# Side-chain swaps in a minibinder against TrbN

The target is the conjugal transfer protein TrbN.

Target sequence: MMRKRPQWLFIPLMCCAMQALADDFYAVRPADIDCVVQAAQRQGVPANVLLAISSKESGKNGQSVSNRNGTFDLGHFQINTTHWGPKGVFAAYPAITKSDVAWRGCYNAELAAWLLRQKLDENNGQDFWTRAANYHSRTRKFNDIYKKDLIPLAVKWGKYLERQRHARLVVSYQ

Starting binder sequence: MSDDEYLVEDENGKPKFVPESSSPSASEQLYQLRKRFRKAGLSDEEIEQALEGFYEALLYGEAV

Modelled complex:
Amino acid sequence: MMRKRPQWLFIPLMCCAMQALADDFYAVRPADIDCVVQAAQRQGVPANVLLAISSKESGKNGQSVSNRNGTFDLGHFQINTTHWGPKGVFAAYPAITKSDVAWRGCYNAELAAWLLRQKLDENNGQDFWTRAANYHSRTRKFNDIYKKDLIPLAVKWGKYLERQRHARLVVSYQ
Amino acid sequence: MSDDEYLVEDENGKPKFVPESSSPSASEQLYQLRKRFRKAGLSDEEIEQALEGFYEALLYGEAV
């Protein structure tokens, strides 16, 4: 008589999935491509440029990077805490918190889109890409470096969005 | 995503997060975007480039 089938062995894969889900709940609410695109649409900025900024900044949700002047860069879009300083645009809005900006990825993206809009809307005689790179720096040296990296990233993201749109439209047409 | 807030501008042009938002039509958005970039002093070539990227994103959002 051969009985080699353990019928009572059960490995609960649900326990591993529940632990992974709990870790995601505590860790972050990261941005995704869809919410970045929606933020760009709501703020009236080109989505490929905003995605390029996220790639160039390479920020992680919850990340806080110290600067030499005592400020910090927060989250996916590396938003600087000088915006909460005495002359910062968020100084008058206590409901817009550094914690939300650092830890809520789509919140961060929405604010970054609005900040980009402010730079693009400046009627200052600068070309489009110089204005876009003012997101990072108004200093010519750093702006030029940022701009040179930003342009090819924006082209790459534009092609990505075009390919994804066509794939989705083909499926929806059925 | 139901807990996400959307940024709008108050009467003074300052940012404020709200729990709701509405989107104007794509054609209204493109019209306002073109008008805004002209006011900002961008060249026609720069405007066309920016509108192409924005138009792709609008179509992407509608397909979703």
């Amino acid at each position: 008589m051969m009985r080699k089938r353990p019928q009572w062995l059960f490995i609960p894969l649900m326990c591993c999935a529940m632990q992974a889900l709990a870790d995601d709940f505590y860790a972050v609410r990261p941005a995704d491509i869809d919410c970045v695109v929606q933020a760009a649409q709501r703020q009236g900025v080109p989505a490929n440029v905003l995605l390029a900024i996220s790639s160039k900044e390479s920020g992680k949700n919850g990340q806080s990077v110290s600067n030499r002047n005592g400020t910090f860069d927060l989250g996916h879009f590396q938003i600087n805490t000088t915006h909460w300083g005495p002359k910062g645009v968020f100084a008058a809005y206590p409901a817009i918190t550094k914690s939300d900006v650092a830890w809520r990825g789509c919140y961060n993206a929405e604010l970054a889109a609005w900040l980009l809009r402010q730079k693009l809307d400046e009627n200052n005689g600068q070309d489009f890409w110089t204005r876009a790179a003012n997101y990072h720096s108004r200093t010519r040296k750093f702006n030029d470096i940022y701009k040179k990296d930003l342009i090819p990233l924006a082209v790459k993201w534009g092609k990505y969005l075009e390919r994804q749109r066509h794939a989705r439209l083909v499926v929806s047409y059925q | 995503m139901s807990d996400d807030e959307y940024l709008v501008e108050d009467e003074n042009g300052k940012p404020k997060f709200v729990p709701e938002s509405s989107s104007p039509s794509a054609s209204e958005q493109l019209y306002q975007l073109r008008k805004r970039f002209r006011k900002a002093g961008l060249s026609d070539e720069e405007i066309e480039q920016a509108l192409e990227g924005f138009y792709e994103a609008l179509l992407y959002g509608e397909a979703v």

All structures and outcomes described here are computed, and none has been tested in the laboratory.

## Round 1: Binder positions 4, 40 and 64

Swapping aspartate 4 to alanine, alanine 40 to glycine and valine 64 to serine gives much lower predicted affinity than the starting design, which remains the current lead. Binder Ala40, in the first helix, rests against target Asp121 and hydrogen-bonds through its backbone to target Arg131. Binder Val64 meets target Arg168, while Asp4 has no steady partner. Glycine may loosen the helix, but the variant cannot be placed reliably and no swap is isolated.

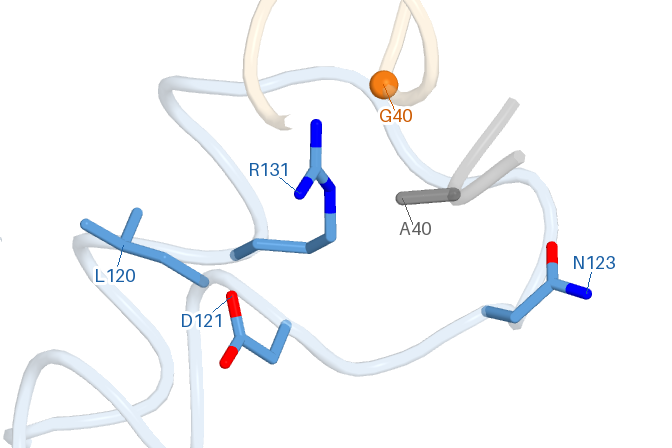
Alanine 40 to glycine, with the old residue gray, the new one orange and target Leu120, Asp121, Asn123 and Arg131 blue. Each close-up shows one of several predicted models, with close polar atoms joined by dashes; the discussion ignores those that don't recur across predictions.

## Round 2: Binder position 7

With leucine 7 to arginine, predicted affinity is far lower. In the current lead, this first-strand leucine lies against target Glu110, Leu111 and Trp114, and its backbone hydrogen-bonds to target Gln43 and Glu110. The variant has no dependable binding geometry. A long, charged side chain probably suits the target's leucine and tryptophan poorly.

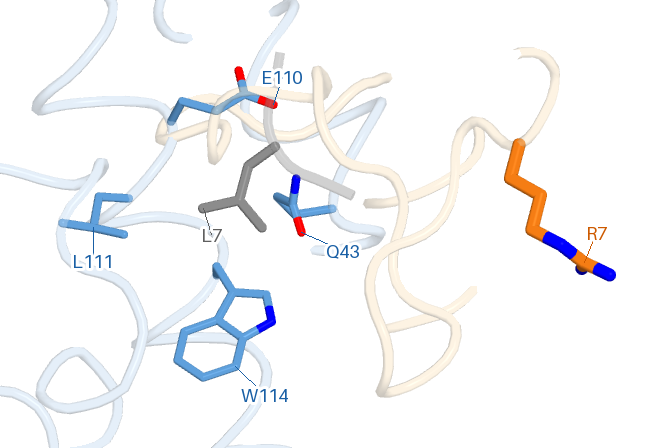
Leucine 7 to arginine, overlaid on the earlier pose beside target Gln43, Glu110, Leu111 and Trp114.

## Round 3: Binder positions 6, 36 and 41

Tyrosine 6 to histidine, arginine 36 to methionine and glycine 41 to phenylalanine together lower predicted affinity sharply. Binder Arg36, although close to the like-charged target Arg117, forms a salt bridge with target Asp121 and a hydrogen bond to the backbone of target Gly44. Methionine can reproduce neither. Binder Tyr6 leans on target Arg42, and Gly41 only grazes the target. With the variant's placement uncertain, any of the swaps could be responsible.

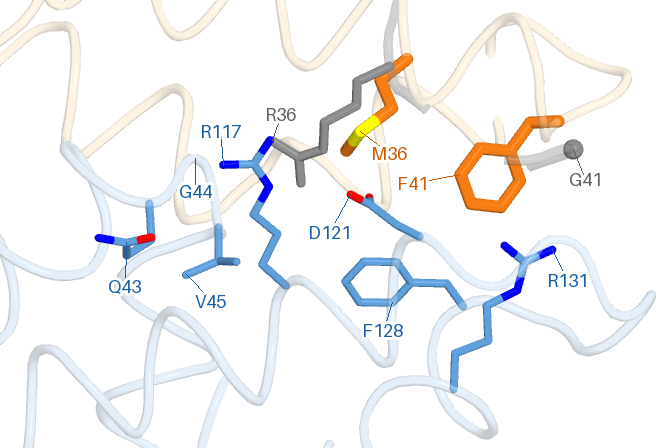
Arginine 36 to methionine and glycine 41 to phenylalanine, overlaid on the earlier pose near target Gly44, Arg117, Asp121 and Arg131.

## Round 4: Binder positions 15, 40 and 54

This round combines proline 15 to tyrosine, alanine 40 to threonine and phenylalanine 54 to tyrosine, and predicted affinity is much lower. Binder Pro15, on the second strand, sits against target Phe90 and Trp114. Binder Phe54, on the second helix, covers target Gln41 and Gly44. Each swap enlarges a residue already in contact, so crowding is plausible, though no trustworthy complex emerges to show it.

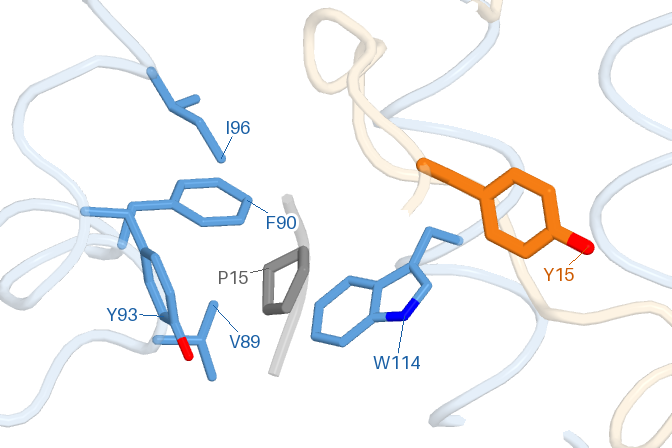
Proline 15 to tyrosine, superimposed on the earlier pose with target Phe90, Tyr93 and Trp114.

## Round 5: Binder positions 3, 54 and 57

After aspartate 3 to glutamate, phenylalanine 54 to tyrosine and alanine 57 to aspartate, predicted affinity is lower. Binder Asp3 is peripheral, whereas the backbone of binder Ala57 hydrogen-bonds to target Gln41. Aspartate forms helices less readily than alanine and might unsettle this stretch. The new contacts are unresolved.

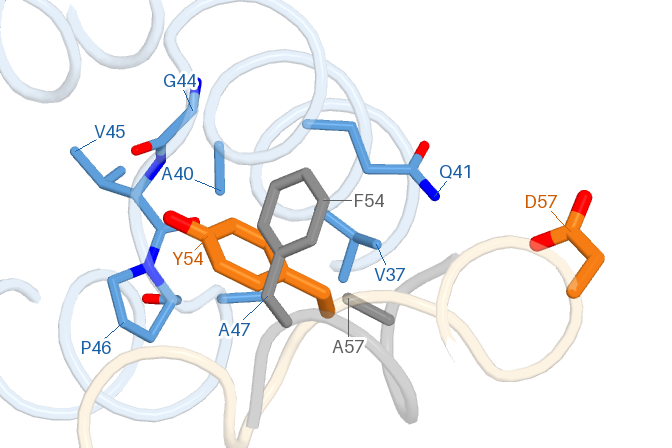
Phenylalanine 54 to tyrosine and alanine 57 to aspartate, overlaid on the earlier pose near target Val37, Gln41 and Gly44.

## Round 6: Binder positions 17, 42 and 54

Phenylalanine 17 to proline, leucine 42 to phenylalanine and phenylalanine 54 to leucine yield lower predicted affinity. Binder Phe17 nestles among target Ile96, Tyr107, Glu110 and Leu111, and binder Leu42 touches target Phe128 and Arg131. Proline removes both an aromatic ring and a backbone hydrogen-bond donor from the second strand. That makes it a suspect, but the swaps are not separated and the variant's position is unclear.

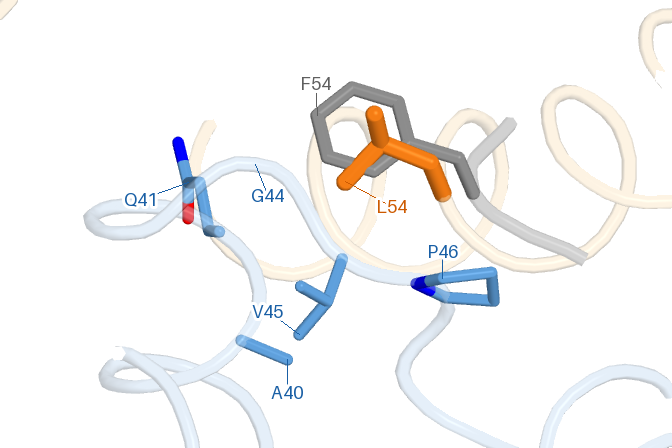
Phenylalanine 54 to leucine beside target Gln41, Gly44 and Pro46.

## Round 7: Binder positions 7, 15 and 40

The swaps are leucine 7 to phenylalanine, proline 15 to tryptophan and alanine 40 to serine, and predicted affinity falls far below the current lead's. Binder Leu7 and Pro15 both press on target Trp114, so larger rings may compete for the same space. Serine also favors a helix less than alanine does. No reliable complex is available to test either idea.

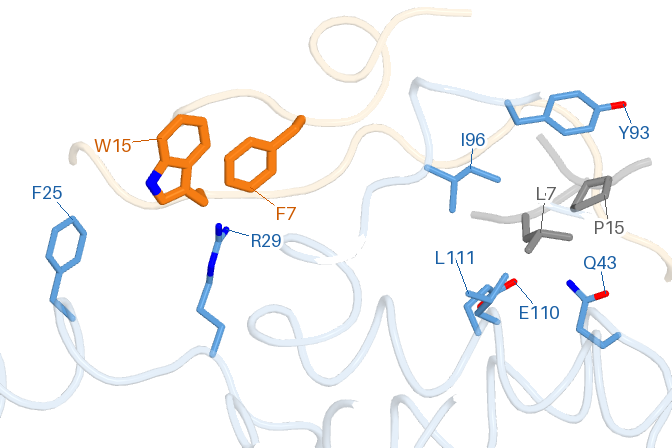
Leucine 7 to phenylalanine and proline 15 to tryptophan, set on the earlier pose near target Gln43, Tyr93, Ile96 and Leu111.

## Round 8: Binder positions 46, 57 and 63

Changing glutamate 46 to glutamine, alanine 57 to isoleucine and alanine 63 to leucine leaves predicted affinity much lower. Binder Glu46 hydrogen-bonds to the backbone of target Phe128 but lies near the negative target Asp127. Binder Ala63 touches target Arg168 and Leu169. Any relief of charge repulsion seems outweighed, perhaps by bulk at the former alanines, although the variant's contacts are uncertain.

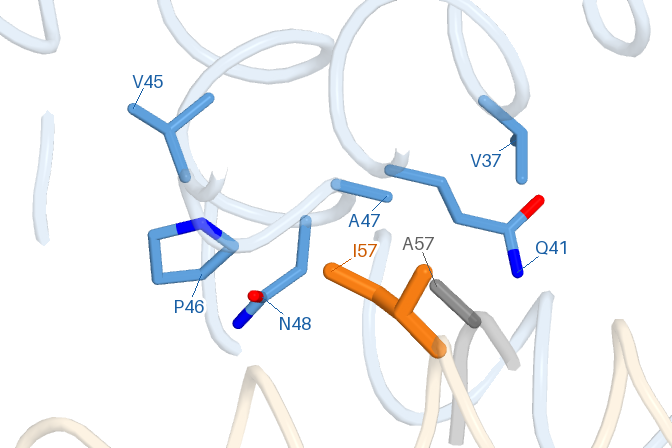
Alanine 57 to isoleucine among target Val37, Gln41, Pro46 and Ala47.

## Round 9: Binder position 37

On its own, phenylalanine 37 to tyrosine makes predicted affinity much lower. This first-helix ring only brushes target Gly44, Leu120 and Asp121, and the variant finds no convincing placement. Such light contacts do not explain why an added hydroxyl costs so much in this sequence.

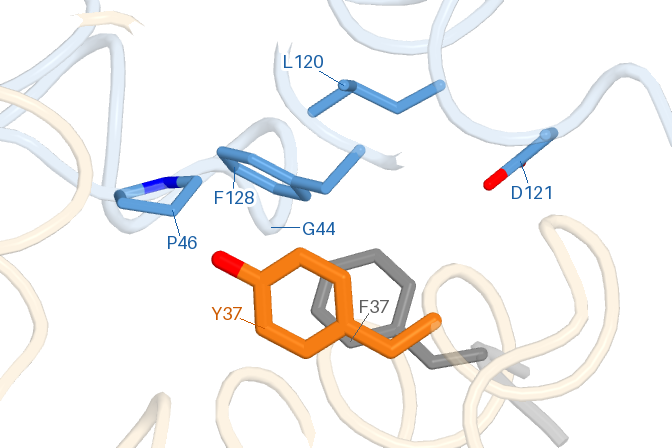
Phenylalanine 37 to tyrosine, overlaid on the earlier pose with target Gly44, Leu120, Asp121 and Phe128.

## Round 10: Binder positions 46, 54 and 60

With glutamate 46 to aspartate, phenylalanine 54 to leucine and tyrosine 60 to threonine, predicted affinity is far lower. Binder Tyr60, in the second helix, lies against target Val37, Leu161, Gln164 and Arg168 and hydrogen-bonds to target Asp34 and Arg168. Threonine is unlikely to span those partners. The other swaps also shrink contacting residues, so the loss may be shared, and the new geometry is undetermined.

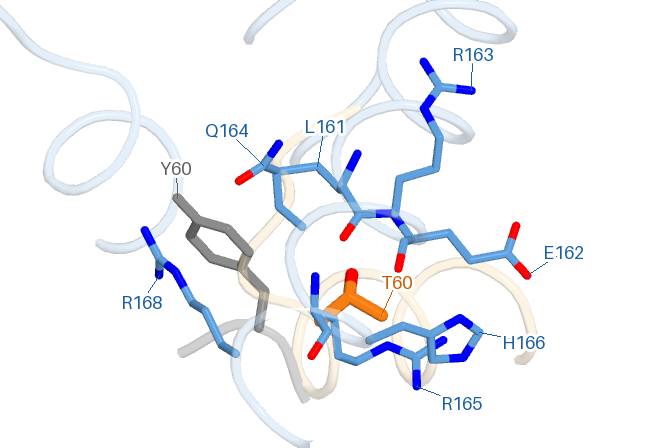
Tyrosine 60 to threonine, superimposed on the earlier pose by target Leu161, Gln164, Arg165 and Arg168.

## Round 11: Binder position 15

The single swap proline 15 to isoleucine lowers predicted affinity greatly. Proline's compact ring fits against target Phe90 and Trp114 while restraining the binder's backbone. Isoleucine is also nonpolar, yet gives no well-defined complex, suggesting that shape or rigidity matters here beyond hydrophobicity.

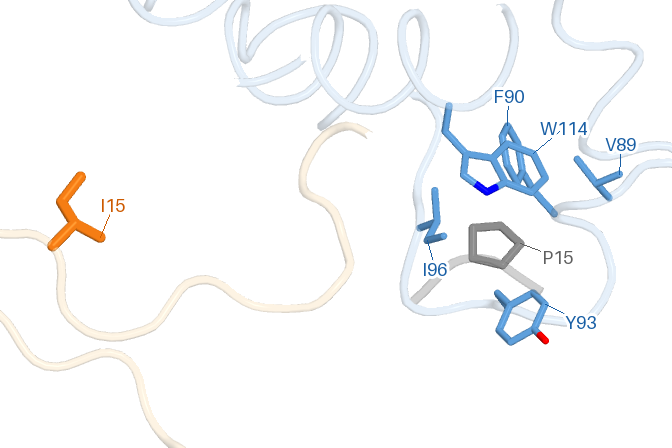
Proline 15 to isoleucine, set on the earlier pose among target Val89, Phe90, Tyr93 and Trp114.

## Round 12: Binder positions 9, 14 and 15

Glutamate 9 to lysine, lysine 14 to asparagine and proline 15 to tryptophan give much lower predicted affinity. Binder Glu9 touches and hydrogen-bonds to target Trp114, and binder Lys14 lies along target Tyr93. A lysine side chain cannot accept a hydrogen bond from tryptophan as glutamate can. The variant's contacts are unknown, however, and losing the proline might suffice.

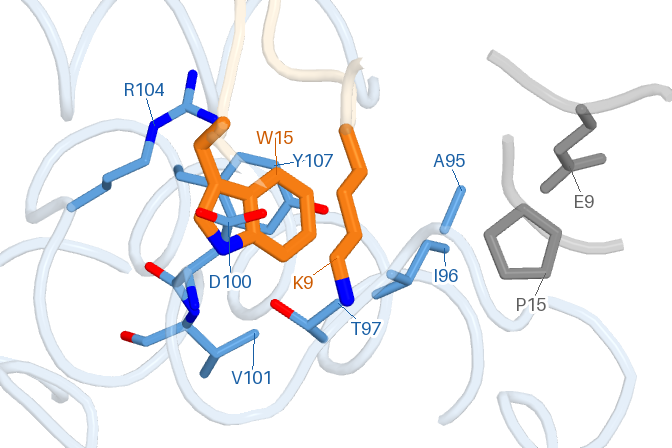
Proline 15 to tryptophan and glutamate 9 to lysine, overlaid on the earlier pose near target Ile96, Asp100, Arg104 and Tyr107.

## Round 13: Binder position 57

Alanine 57 to glutamate sends predicted affinity far lower. The alanine sits close enough for its backbone to hydrogen-bond to target Gln41, whereas the variant cannot be positioned with confidence. Together with the aspartate and isoleucine results, this suggests that the helix approaches too closely for a larger side chain.

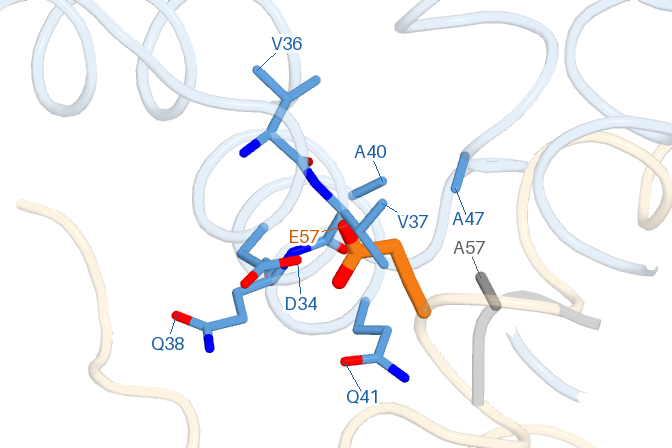
Alanine 57 to glutamate, superimposed on the earlier pose beside target Val37, Ala40, Gln41 and Ala47.

## Round 14: Binder positions 29, 54 and 57

Combining glutamine 29 to leucine, phenylalanine 54 to tyrosine and alanine 57 to tyrosine lowers predicted affinity, so the starting design is still the current lead. The original residues all border target Gln41, binder Gln29 only faintly. Crowding at binder position 57 would fit again, but the variant lacks a dependable pose and the other swaps may contribute.

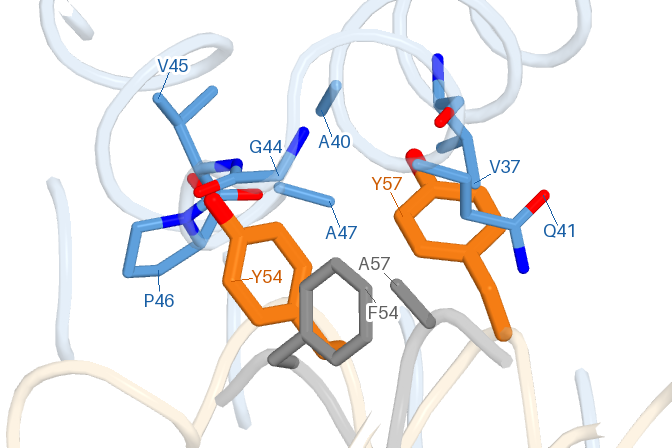
Phenylalanine 54 to tyrosine and alanine 57 to tyrosine, overlaid on the earlier pose with target Val37, Gln41, Gly44 and Ala47.

## Round 15: Binder position 23

With serine 23 to isoleucine, predicted affinity is much higher, and the variant becomes the current lead. The loop serine has no steady partner, but isoleucine reaches target Gln38 and Gln41. Glutamine has a nonpolar stem beneath its amide, which may suit a branched hydrocarbon.

Elsewhere, binder Phe37 settles against target Leu120 and Phe128. Binder Arg36 gives up its packing against target Asp121, as do binder Phe54 and Leu58 against target Gln41. The gain may therefore reflect both the new loop contact and a reseating of the helices.

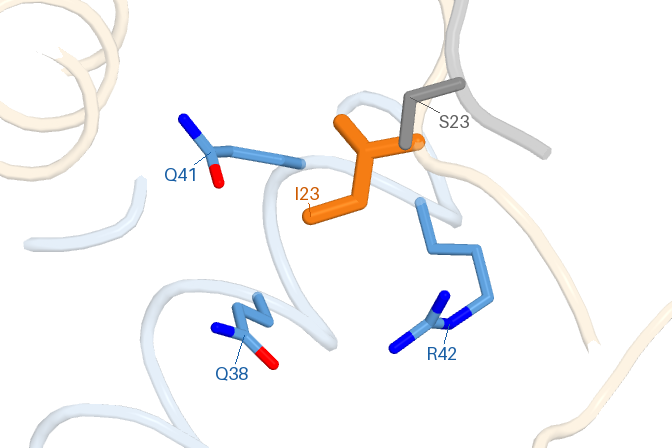
Serine 23 to isoleucine beside target Gln38, Gln41 and Arg42.

## Round 16: Binder position 20

Glutamate 20 to phenylalanine makes predicted affinity much lower than that of the Ile23 lead, which is retained. The loop glutamate makes no lasting contact, while the new ring lies on target Arg42, and binder Leu58 regains target Gln41. However, binder Glu5 loses its salt bridge to target Arg104, and target Glu110 loses packing from binder Tyr6 and a backbone hydrogen bond from binder Leu7. The local gain appears to come at the first strand's expense.

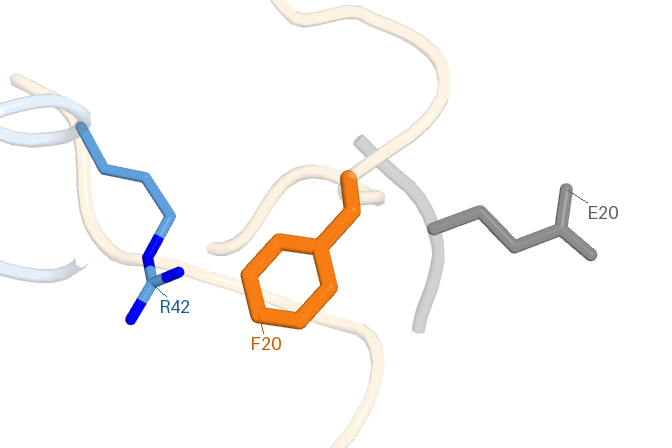
Glutamate 20 to phenylalanine at target Arg42, with the old binder overlaid on the new pose.

## Round 17: Binder positions 20, 37 and 56

Together, glutamate 20 to phenylalanine, phenylalanine 37 to tyrosine and glutamate 56 to leucine give higher predicted affinity, and all three enter the current lead. Binder Glu56, in the second helix, sits against the like-charged target Glu162. Leucine removes that repulsion and fits against target Gly158, Leu161 and Glu162. Binder Phe20 again meets target Arg42, while binder Tyr37 trades packing on target Leu120 and Phe128 for a hydrogen bond to the backbone of target Gly44.

Binder Leu7 shifts from target Glu110 to Ile96, binder Pro15 gains target Tyr93, and binder Gln29 bonds to the backbone of target Gln41. The salt bridge of binder Glu5 is lost again. Because the other two swaps each lower predicted affinity alone, Leu56 is the likeliest source of the gain, but it is not isolated and the swaps may depend on one another.

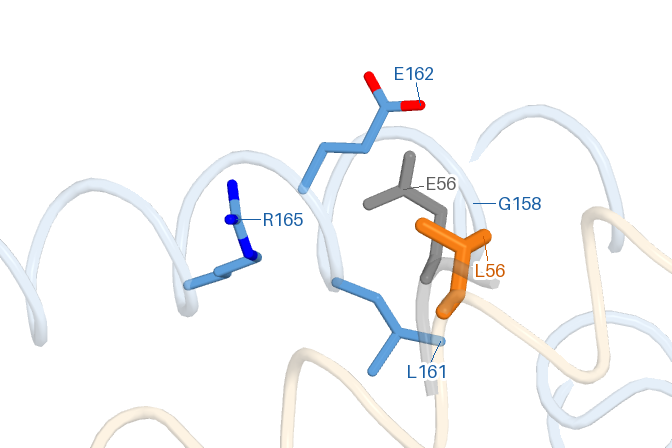
Glutamate 56 to leucine among target Gly158, Leu161, Glu162 and Arg165.

## Round 18: Binder positions 26, 42 and 61

After alanine 26 to proline, leucine 42 to phenylalanine and glycine 61 to asparagine, predicted affinity is higher, and all three are carried forward. In the loop between the helices, binder Phe42 keeps leucine's contacts with target Phe128 and Arg131 and extends to target Leu120. In the second helix, where glycine has no steady partner, binder Asn61 lies against target Val37 and Gln38 and hydrogen-bonds to target Gln41 and the Val37 backbone.

Binder Pro26 makes no lasting target contact, though it might stiffen the start of the first helix. Fuller nonpolar packing and new hydrogen bonds both plausibly help, but their shares cannot be separated.

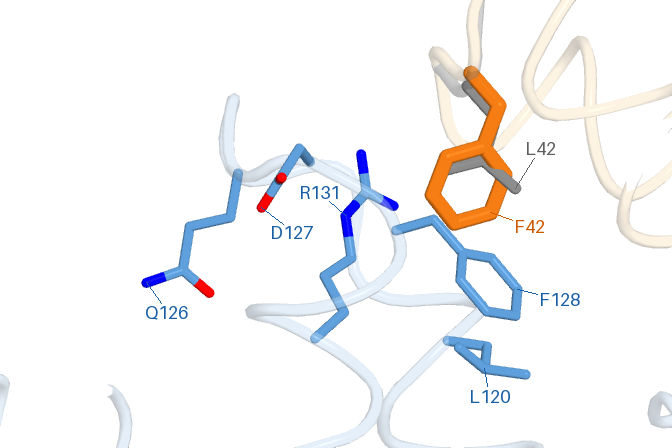
Leucine 42 to phenylalanine beside target Leu120, Phe128 and Arg131.

## Round 19: Binder positions 6, 9 and 42

Tyrosine 6 to arginine, glutamate 9 to lysine and phenylalanine 42 to leucine leave predicted affinity far lower, and the current lead stands. In that lead, binder Tyr6 rests on target Arg42 and Glu110, while binder Glu9 hydrogen-bonds to target Trp114 and Gln118 and forms a salt bridge with target Arg117. The variant sits differently, and none of the swapped residues holds a steady contact. Positive charges introduced near target arginines are a plausible cause, perhaps compounded by losing the ring of binder Phe42.

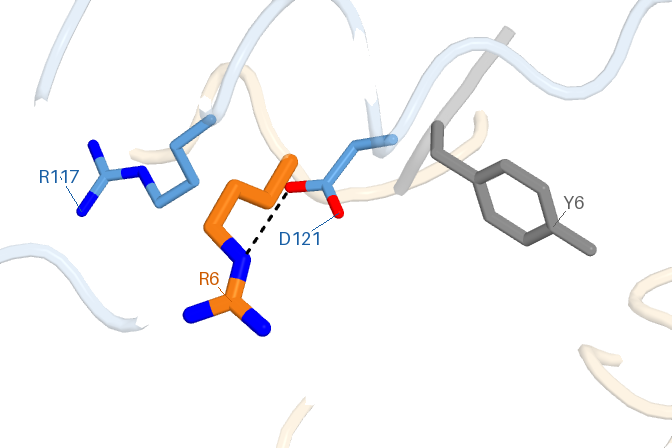
Tyrosine 6 to arginine with target Arg117 and Asp121, the old binder overlaid on the new pose.

## What TrbN wants from a binder

The best design overall comes from round 18, with much higher predicted affinity than the start and a confidently modelled interface. It carries the new residues Phe20, Ile23, Pro26, Tyr37, Phe42, Leu56 and Asn61.

Final binder sequence: MSDDEYLVEDENGKPKFVPFSSIPSPSEQLYQLRKRYRKAGFSDEEIEQALEGFYLALLYNEAV

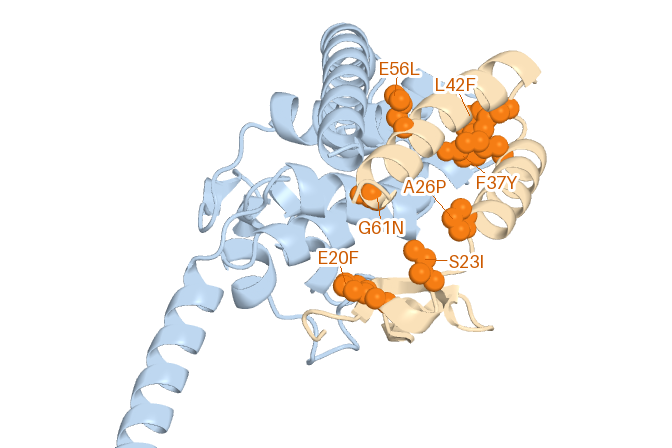
The whole final complex, with the target pale blue, the binder pale orange and side chains that differ from the start as orange spheres.

Around target Trp114, the predictions favor binder strands bearing an aliphatic Leu7 and a compact Pro15, each supported by a single swap. An acidic Glu9 facing target Arg117 and an aromatic Phe17 on target Ile96 also appear useful, though they are changed only in combinations.

Along the target stretch from Val37 to Gly44, they favor a nonpolar binder Ile23, the only isolated improvement, which rests on target Arg42 in the final complex. Nearby, they favor a small binder Ala57 and, less certainly, an aromatic Phe54, with Tyr60 and Asn61 providing both packing and hydrogen bonds. Grouped swaps also point to binder Arg36 and a small Ala40 against target Asp121, a binder Phe42 ring beside target Leu120 and Phe128, and an uncharged binder Leu56 by target Leu161 and Glu162.

The predictions disfavor replacing binder Pro15, enlarging Ala57 or putting arginine at position 7, and probably also setting like charges against target Arg42, Arg117 or Glu162. Binder Phe20 and Tyr37 are retained only as part of a combination, so a new contact is best judged together with what it shifts elsewhere.